The target was an ATP-binding cassette domain-containing protein from Rhodospirillales, possibly one domain of a larger chain.

Target sequence: MTAPLVHIRDARVPRIGRDRRFVLEVPAFDIAPDAVIALVAPSGRGKSTLINLLALATPPDPGAQFTVAGVNVAALWARGRHDHLARIRASLYGYVVQTGALLASLTARENIALTQRLAGRPDERLIDALAERLGIRALLSDRPASLSVGERQRVAIARAVAHRPHLVLADEPTASLDPVNTATVMDLLLDLRGALGFGLIIASHDLETLDRFGIARVEPTLTAQGAETRAVFVYPAPSGEPPA

Starting binder, a 93-residue minibinder: MSKKFKKLIKFVFKILNDEKIQKKFEKVAKLMIKGKMGAEDKEELIEIIVKLHKKLPASLFYRLLIKFQILAMNKDDDDDDDDDFDDFEEEEE

Predicted structure:
């Protein structure tokens, strides 16, 4: 039996909102070390809250089980070990955002190396290998301003994996791309996942692309009671009768 | 300097609660916007980015990087669209 990369039981995250009361509930959520899943939900339906929980940006209420790569992060939250949580975020997590989020004053190489520096894992050979695989080797000395949108996104993907994370969270990674760049970026991201062995969680609303690449979707069950909305995420689906 | 730059500096100063580091950041951020960074300035920027990364959740950290990217690419000073830091609500720090 392979231990899960992410293990959550009975997590609850109330959201302090301006308009409505909202509660994220995660009764059971298990991600295998090399799993690929998509979080699919409209804005305000718990996707952002679940991403923040998974990314160690917000704690669950006390009583949750929450383990990432064998580390009991629920205990770290409960004990106020924020410095330890920061090291885990830097070492175990890769993050891809919609607009690349590159530092304009750094070259592509320097941007990619940033996560290695944050994790304390310099590895120029890996940067060269990633650049080759992503078709950006010739661009490593260029600054973001001279790169296309698709090239910047490929540099951001390289940065997200350059420190060899266990889990990559990709937040709408293709939303600003045309269809050709969308397909290319998705192919490259899945190819790197296969080559490097990380778990991949994609937040996306592009169902056509998710279907095209065969990516399993996780959607919340929503209930409303008075002024409170509950979003319940469970993965994998309860054993018994998955869709056939 | 633009209103957006001053707001960014103000936000970062709240995170970097050290006057010496705040002054270094302001210097480096101005050089970054003007495109005048040397190698030592880049190292100072990276050290400050490391400190910000340790203090911020990933979502806020990358939103901050996006704001830097926009400022470095946009030569127009200040406009009145002032929605740039509403996303950095106090409870997320």
């Amino acid at each position: 039996m392979t231990a899960p990369l992410v293990h959550i039981r009975d997590a609850r995250v109330p959201r302090i909102g301006r308009d409505r009361r909202f509660v994220l509930e995660v009764p059971a959520f298990d991600i295998a070390p090399d799993a690929v899943i998509a979080l699919v939900a409209p804005s305000g339906r718990g996707k952002s809250t679940l991403i923040n929980l998974l990314a160690l940006a917000t704690p669950p209420d006390p009583g949750a089980q929450f383990t990432v790569a064998g580390v009991n992060v629920a205990a770290l939250w409960a004990r106020g070990r924020h410095d330890h949580l920061a090291r885990i975020r830097a070492s175990l997590y890769g993050y891809v955002v919609q607009t690349g989020a590159l530092l304009a004053s750094l070259t592509a190489r320097e941007n990619i190396a940033l996560t290695q520096r944050l994790a304390g894992r310099p590895d120029e050979r890996l940067i060269d290998a990633l650049a080759e695989r992503l078709g950006i080797r010739a661009l490593l000395s260029d600054r973001p301003a001279s790169l296309s949108v698709g090239e910047r996104q490929r540099v951001a993907i390289a940065r997200a994996v350059a420190h060899r994370p266990h889990l990559v969270l990709a937040d709408e990674p293709t939303a600003s791309l045309d269809p050709v760049n969308t397909a290319t970026v998705m192919d490259l991201l899945l190819d790197l996942r296969g080559a490097l062995g990380f778990g991949l969680i994609i937040a996306s609303h592009d169902l056509e692309t998710l279907d095209r690449f065969g990516i399993a979707r996780v959607e919340p069950t929503l209930t409303a009671q008075g002024a409170e909305t509950r979003a319940v995420f469970v993965y994998p689906a309860p054993s018994g009768e998955p869709p056939a | 300097m633009s209103k957006k730059f001053k707001k960014l500096i103000k936000f970062v100063f709240k995170i970097l609660n050290d006057e010496k580091i705040q002054k270094k950041f302001e210097k480096v951020a101005k050089l970054m916007i003007k495109g005048k960074m040397g190698a030592e300035d880049k190292e100072e920027l990276i050290e400050i980015i490391v400190k910000l990364h340790k203090k911020l959740p990933a979502s806020l950290f990358y939103r901050l990087l996006i704001k830097f990217q926009i400022l470095a690419m946009n030569k127009d000073d200040d406009d009145d669209d002032d929605d740039d830091f509403d996303d950095f609500e106090e409870e997320e720090e």

The site combined nonpolar target side chains (Tyr95, Val97, Leu103, Leu106, Leu114 and Leu118), a loop running from Thr99 to Leu106, and charged residues such as Glu110 and Arg117. The binder met it mainly with helices 3 and 4. All structures were computer models, and every effect on binding was predicted by scoring them, with nothing measured. Each mutant was compared with the working design, the best one up to that point.

## Mutant 1

Lys42Arg with Leu56Phe was predicted to diminish binding. Binder Lys42 had rested against target Leu106 and formed a salt bridge with Glu110, close to the like-charged Arg143. Binder Leu56, in a loop, had only grazed target Arg89. Both replacements were bulkier and may have been hard to accommodate, but the mutant could not be placed reliably, and neither edit could be singled out.

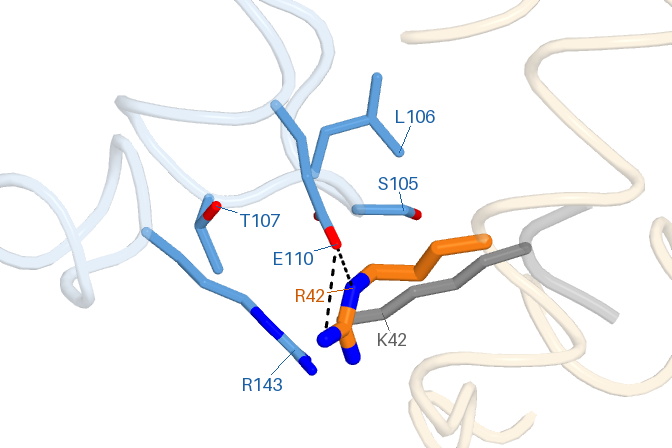
Lys42Arg near target Leu106, Glu110 and Arg143, with the old side chain in gray, the new one in orange and target residues in blue. Only one of the repeated predictions is pictured each time, with dashes for its possible hydrogen bonds; some don't hold up in repeat predictions, and the text doesn't count them.

## Mutant 2

With Glu43Asp and Ser59Gln, the modelled interaction got weaker. Binder Glu43 in helix 3 had formed a salt bridge with target Arg117, while Ser59 in helix 4 had lightly touched target Asn52 and Tyr95. Aspartate kept the charge with less reach, and glutamine may have been too long for its space. The new contacts were too uncertain to test either idea.

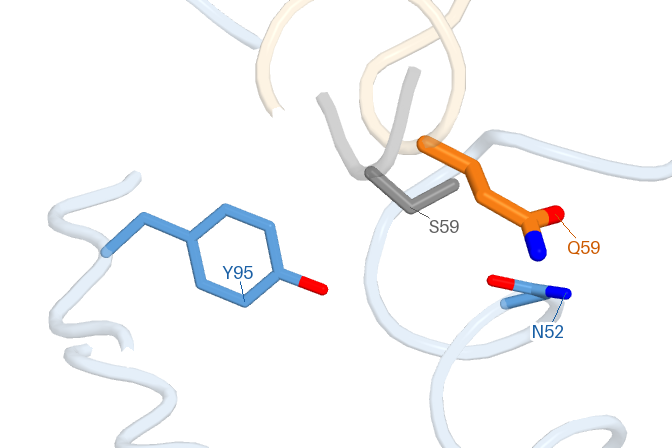
Ser59Gln beside target Asn52 and Tyr95, with the mutant laid onto the earlier design's pose.

## Mutant 3

The pair Ala58Glu and Tyr62Ala was far inferior by the score. Both original helix 4 residues had leaned on target Tyr95, and Tyr62 had also covered Val97. No dependable binding arrangement emerged. Removing an aromatic ring and adding a charge beside the same nonpolar strand surface could each have been costly.

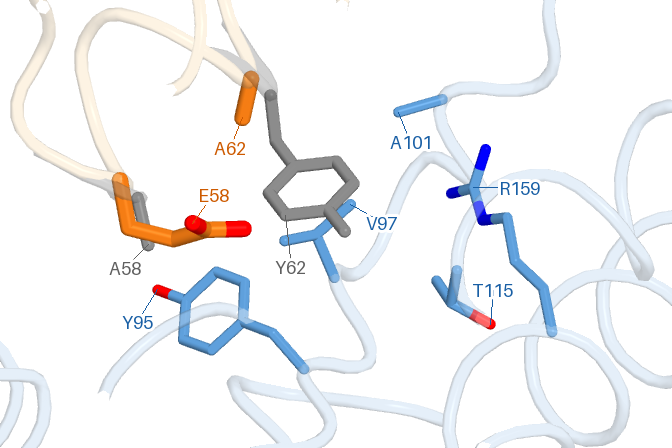
Tyr62Ala and Ala58Glu with target Tyr95, Val97, Ala101, Thr115 and Arg159.

## Mutant 4

Leu65Glu alone made the modelled interaction much weaker. The leucine, in binder helix 4, had nestled against Ala101 and Leu103 of the target loop. Although the mutant's position on the target was unresolved, the likely explanation was that a carboxylate would have to shed water there, with those nonpolar side chains offering nothing in return.

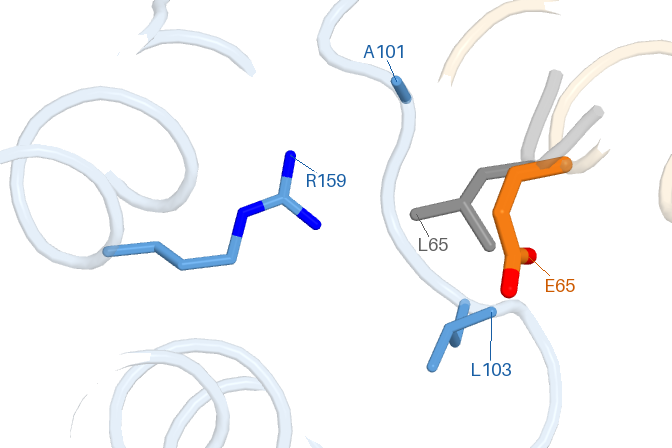
Leu65Glu with target Ala101, Leu103 and Arg159.

## Mutant 5

Met37Asn was predicted to diminish binding. From a binder loop, the methionine had lain against target Ser105. The shorter, more polar asparagine probably could not supply the same packing, though the model was too uncertain to show where it went.

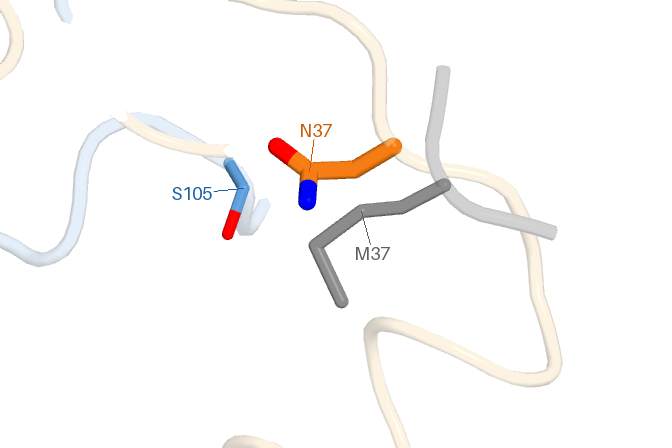
Met37Asn next to target Ser105.

## Mutant 6

Introducing Pro57Trp and Ala58Tyr gave a design that was inferior by the score. Binder Pro57, just before helix 4, had touched target Ala57, and binder Ala58 had touched target Tyr95. The mutant found no convincing fit. Two large rings may have crowded this corner, or losing the rigid proline may have loosened the turn into the helix.

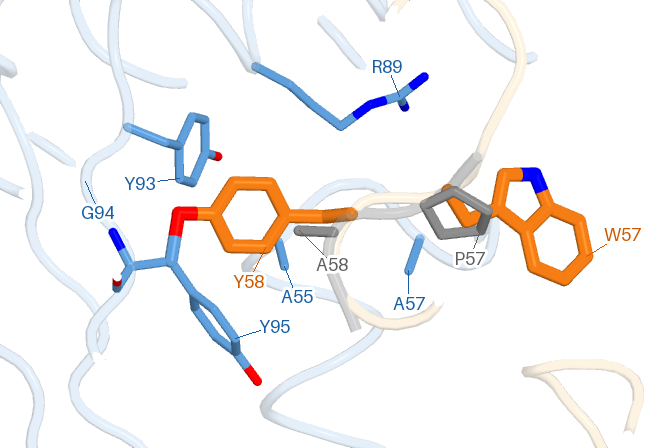
Ala58Tyr and Pro57Trp with target Ala55, Ala57, Arg89 and Tyr95.

## Mutant 7

The modelled interaction got weaker with Ala72Ile. In binder helix 4, the alanine had made only glancing contact with target Ala104. The isoleucine's contacts could not be established, but a larger, branched side chain may have lacked room or suited the helix less well.

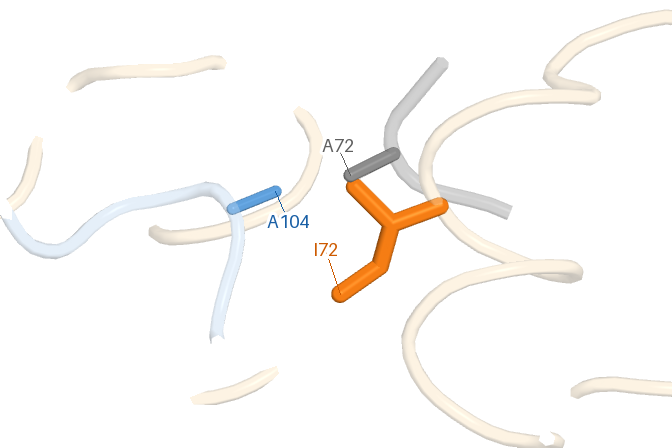
Ala72Ile opposite target Ala104.

## Mutant 8

Together, Ile66Val and Gln69Arg were predicted to diminish binding. Both lay in helix 4, where Ile66 had packed against target Ala101 and Gln69 had hydrogen-bonded to the backbone of target Leu102. Valine trimmed the side chain without adding a polar group, while arginine brought positive charge into the neighborhood of target Arg152. With no trustworthy model of the complex, their contributions remained unclear.

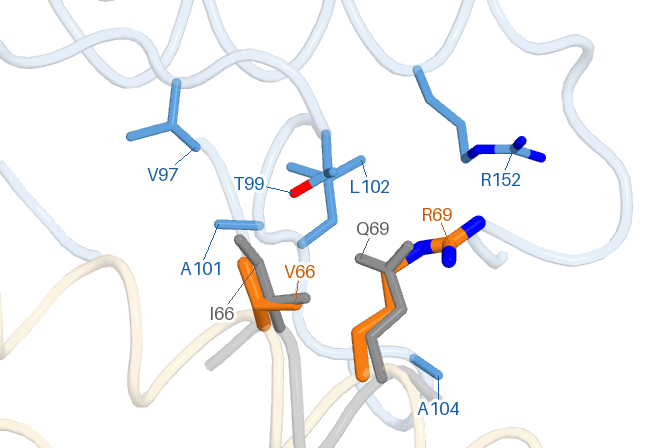
Gln69Arg and Ile66Val with target Thr99, Ala101, Leu102 and Arg152.

## Mutant 9

Leu56Ala combined with Glu89Tyr was far inferior by the score, and the mutant could not be positioned with confidence. The earlier contacts did not explain so large a loss: binder Leu56 had merely brushed target Arg89, and binder Glu89, in helix 5, had no stable partner on the target. Since both mutants that replaced Leu56 fared poorly, it may have supported the binder's own shape, although each also carried a second edit.

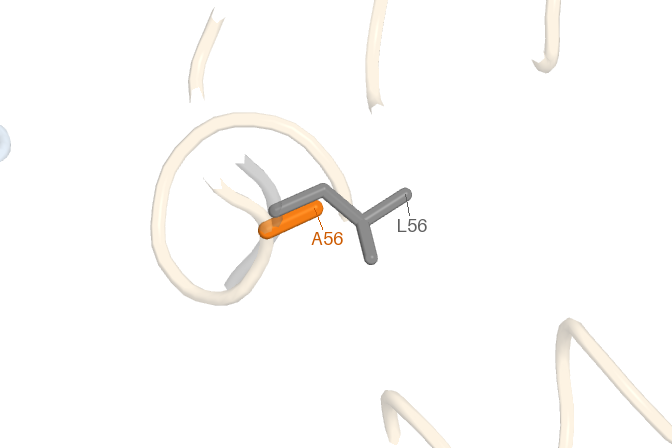
Leu56Ala, with no target residue near enough to be drawn.

## Mutant 10

Val50Glu with Glu92Asp was predicted to boost binding. Binder Val50, in helix 3, had packed against target Leu118. The glutamate kept that contact, also lay along Arg117 and formed a salt bridge with it. Its methylene groups apparently served the leucine while its charged tip served the arginine. Binder residue 92, in a loop, made no lasting target contact in either form, so Glu50 was the more plausible cause, though it was not tested alone. Both edits entered the working design.

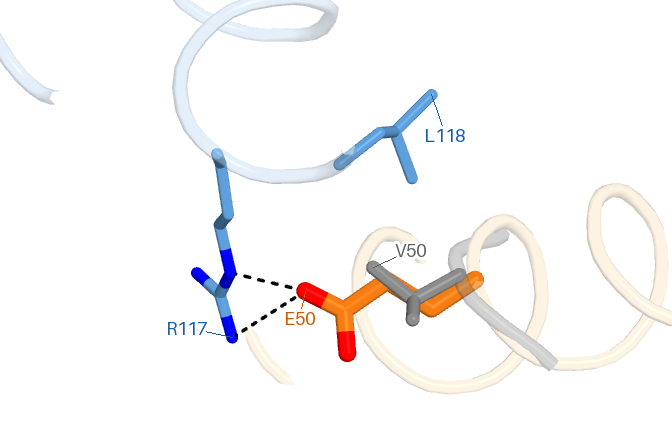
Val50Glu with target Arg117 and Leu118.

## Mutant 11

With His53Tyr and Ile66Ser, the modelled interaction got stronger. In binder helix 3, Tyr53 covered target Ala90 and Leu118 as histidine had, but with a larger ring. Ser66 traded the isoleucine's contact with target Ala101 for packing and a hydrogen bond with Thr99, suggesting that a small hydroxyl side chain suited this polar spot.

Elsewhere, binder Ile46 gained contact with target Leu106, and binder Tyr62 with target Ala101, consistent with a small resettling of the interface. The credit could not be divided, and both edits were carried forward.

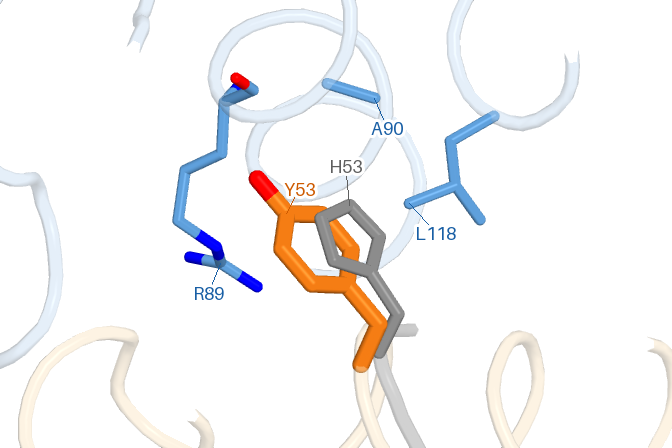
His53Tyr with target Arg89, Ala90 and Leu118.

## Mutant 12

Glu43His and Glu91Ser left predicted binding essentially unchanged. Binder His43 only skimmed target Arg117, giving up the glutamate's salt bridge, and loop residue 91 had no consistent target contact before or after. That bridge therefore seemed dispensable here, perhaps because binder Glu50 now engaged the same arginine. It also cautioned against blaming the loss in mutant 2 on Glu43Asp alone. Neither edit was kept.

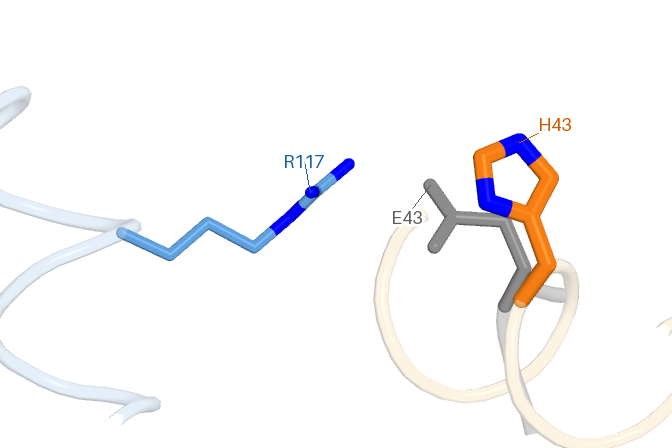
Glu43His beside target Arg117.

## Mutant 13

The single edit Ser59Thr was superior by the score. In the working design, binder Ser59 had by now formed a hydrogen bond with target Asn52. Threonine preserved it and added packing against Asn52 and Tyr95. The extra methyl group probably filled a small gap without sacrificing the hydroxyl, whereas the glutamine of mutant 2 had been longer and lacked that hydroxyl. Thr59 joined the working design.

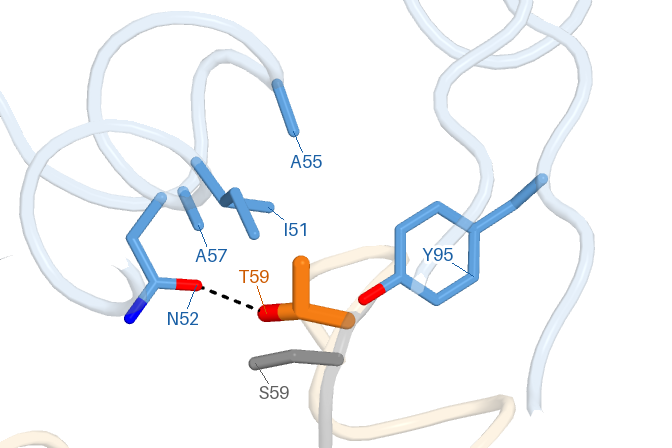
Ser59Thr with target Ile51, Asn52, Ala55, Ala57 and Tyr95.

## Mutant 14

After Phe68Met and Gln69Tyr, the modelled interaction was about as strong as before. In helix 4, Phe68 had made no steady contact, and Met68 only just reached target Leu103. Binder Gln69 had packed against target Ala101 and hydrogen-bonded to the backbone of Thr99, Ala101 and Leu102. Tyrosine exchanged all of this for packing on Ala104 and Pro144.

Binder Thr59 also lost its packing with target Asn52, and binder Met73 with target Arg152. The new nonpolar contacts may have roughly offset these losses. The working design stayed as it was.

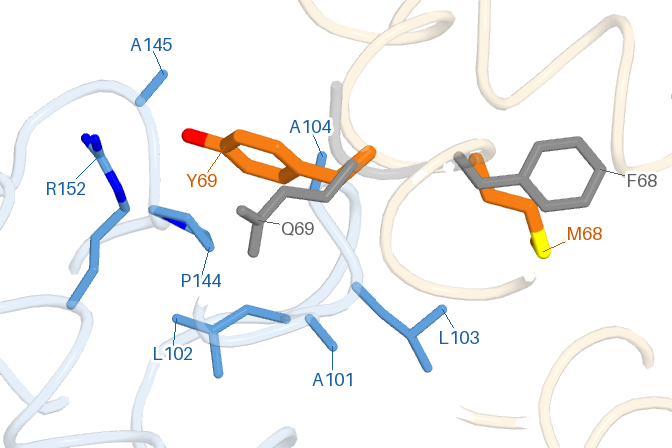
Gln69Tyr and Phe68Met with target Ala101, Leu102, Leu103, Ala104 and Pro144.

## Mutant 15

Ile46Val with Ala58Ile was about level by the score. In binder helix 3, valine lay against target Arg117 just as isoleucine had. Binder Ala58 had by this stage scarcely touched target Tyr95, whereas Ile58 packed against Ala55, Arg89 and Tyr95. Meanwhile, binder Met32 lost contact with target Ser105. Position 58 evidently had room for a moderately larger nonpolar side chain, but the pair brought no net gain and was not retained.

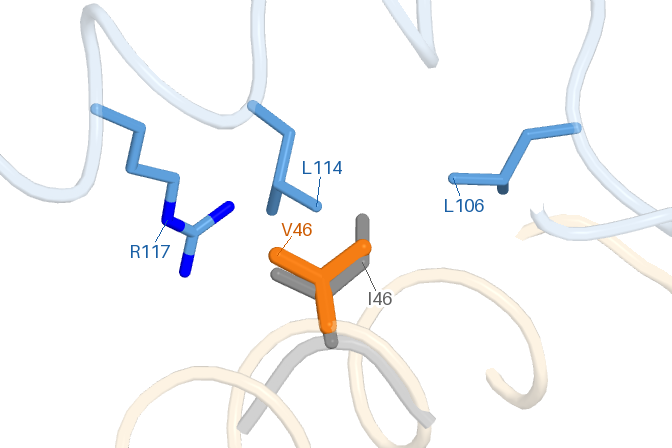
Ile46Val with target Leu106, Leu114 and Arg117.

## Final design

Mutant 13 was the best design overall, carrying Val50Glu, His53Tyr, Ser59Thr, Ile66Ser and Glu92Asp. Its interface was modelled with confidence, and its predicted binding was far stronger than that of the starting binder.

Final sequence: MSKKFKKLIKFVFKILNDEKIQKKFEKVAKLMIKGKMGAEDKEELIEIIEKLYKKLPATLFYRLLSKFQILAMNKDDDDDDDDDFDDFEEEDE

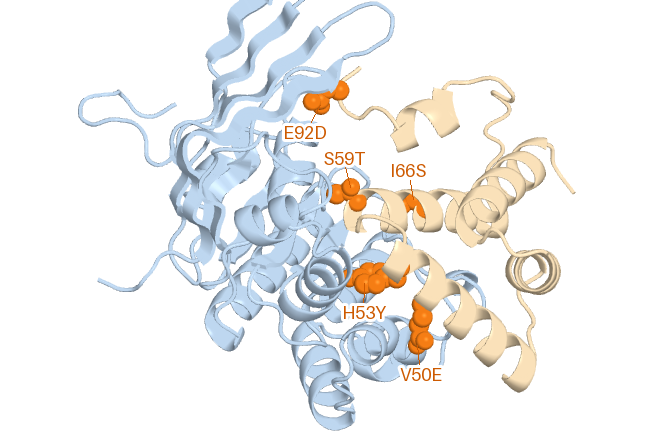
The final complex, with the target in pale blue, the binder in pale orange and side chains that differ from the start as orange spheres.

## What the predictions favored

Along binder helix 4, the predictions favored nonpolar packing interspersed with compact hydrogen-bonding groups. Leu65 against target Ala101 and Thr59 between target Asn52 and Tyr95 had the clearest support, from single edits. The best design also placed aromatic Tyr62 on target Tyr95 and Arg159, and small, polar Ser66 at target Thr99. Binder Gln69 bonded to the target loop's backbone, although a mutant with tyrosine there did about as well.

Along helix 3, the favored arrangement set nonpolar Ile46 and Ile49 against target Arg117, Leu103 and Leu114, acidic Glu50 at target Arg117, and aromatic Tyr53 over target Ala90 and Leu118. Binder Lys42 paired with target Glu110, and binder Met37 packed against target Ser105. Positions 43, 46, 58 and 68 tolerated some variation.

The predictions argued against an acid at binder position 65, a short polar residue at 37 and branched bulk at 72. Less certainly, because the edits came in pairs, they disfavored removing the ring at 62, replacing Leu56, putting large aromatics at 57 and 58, glutamate at 58, glutamine at 59, or arginine at 42 or 69.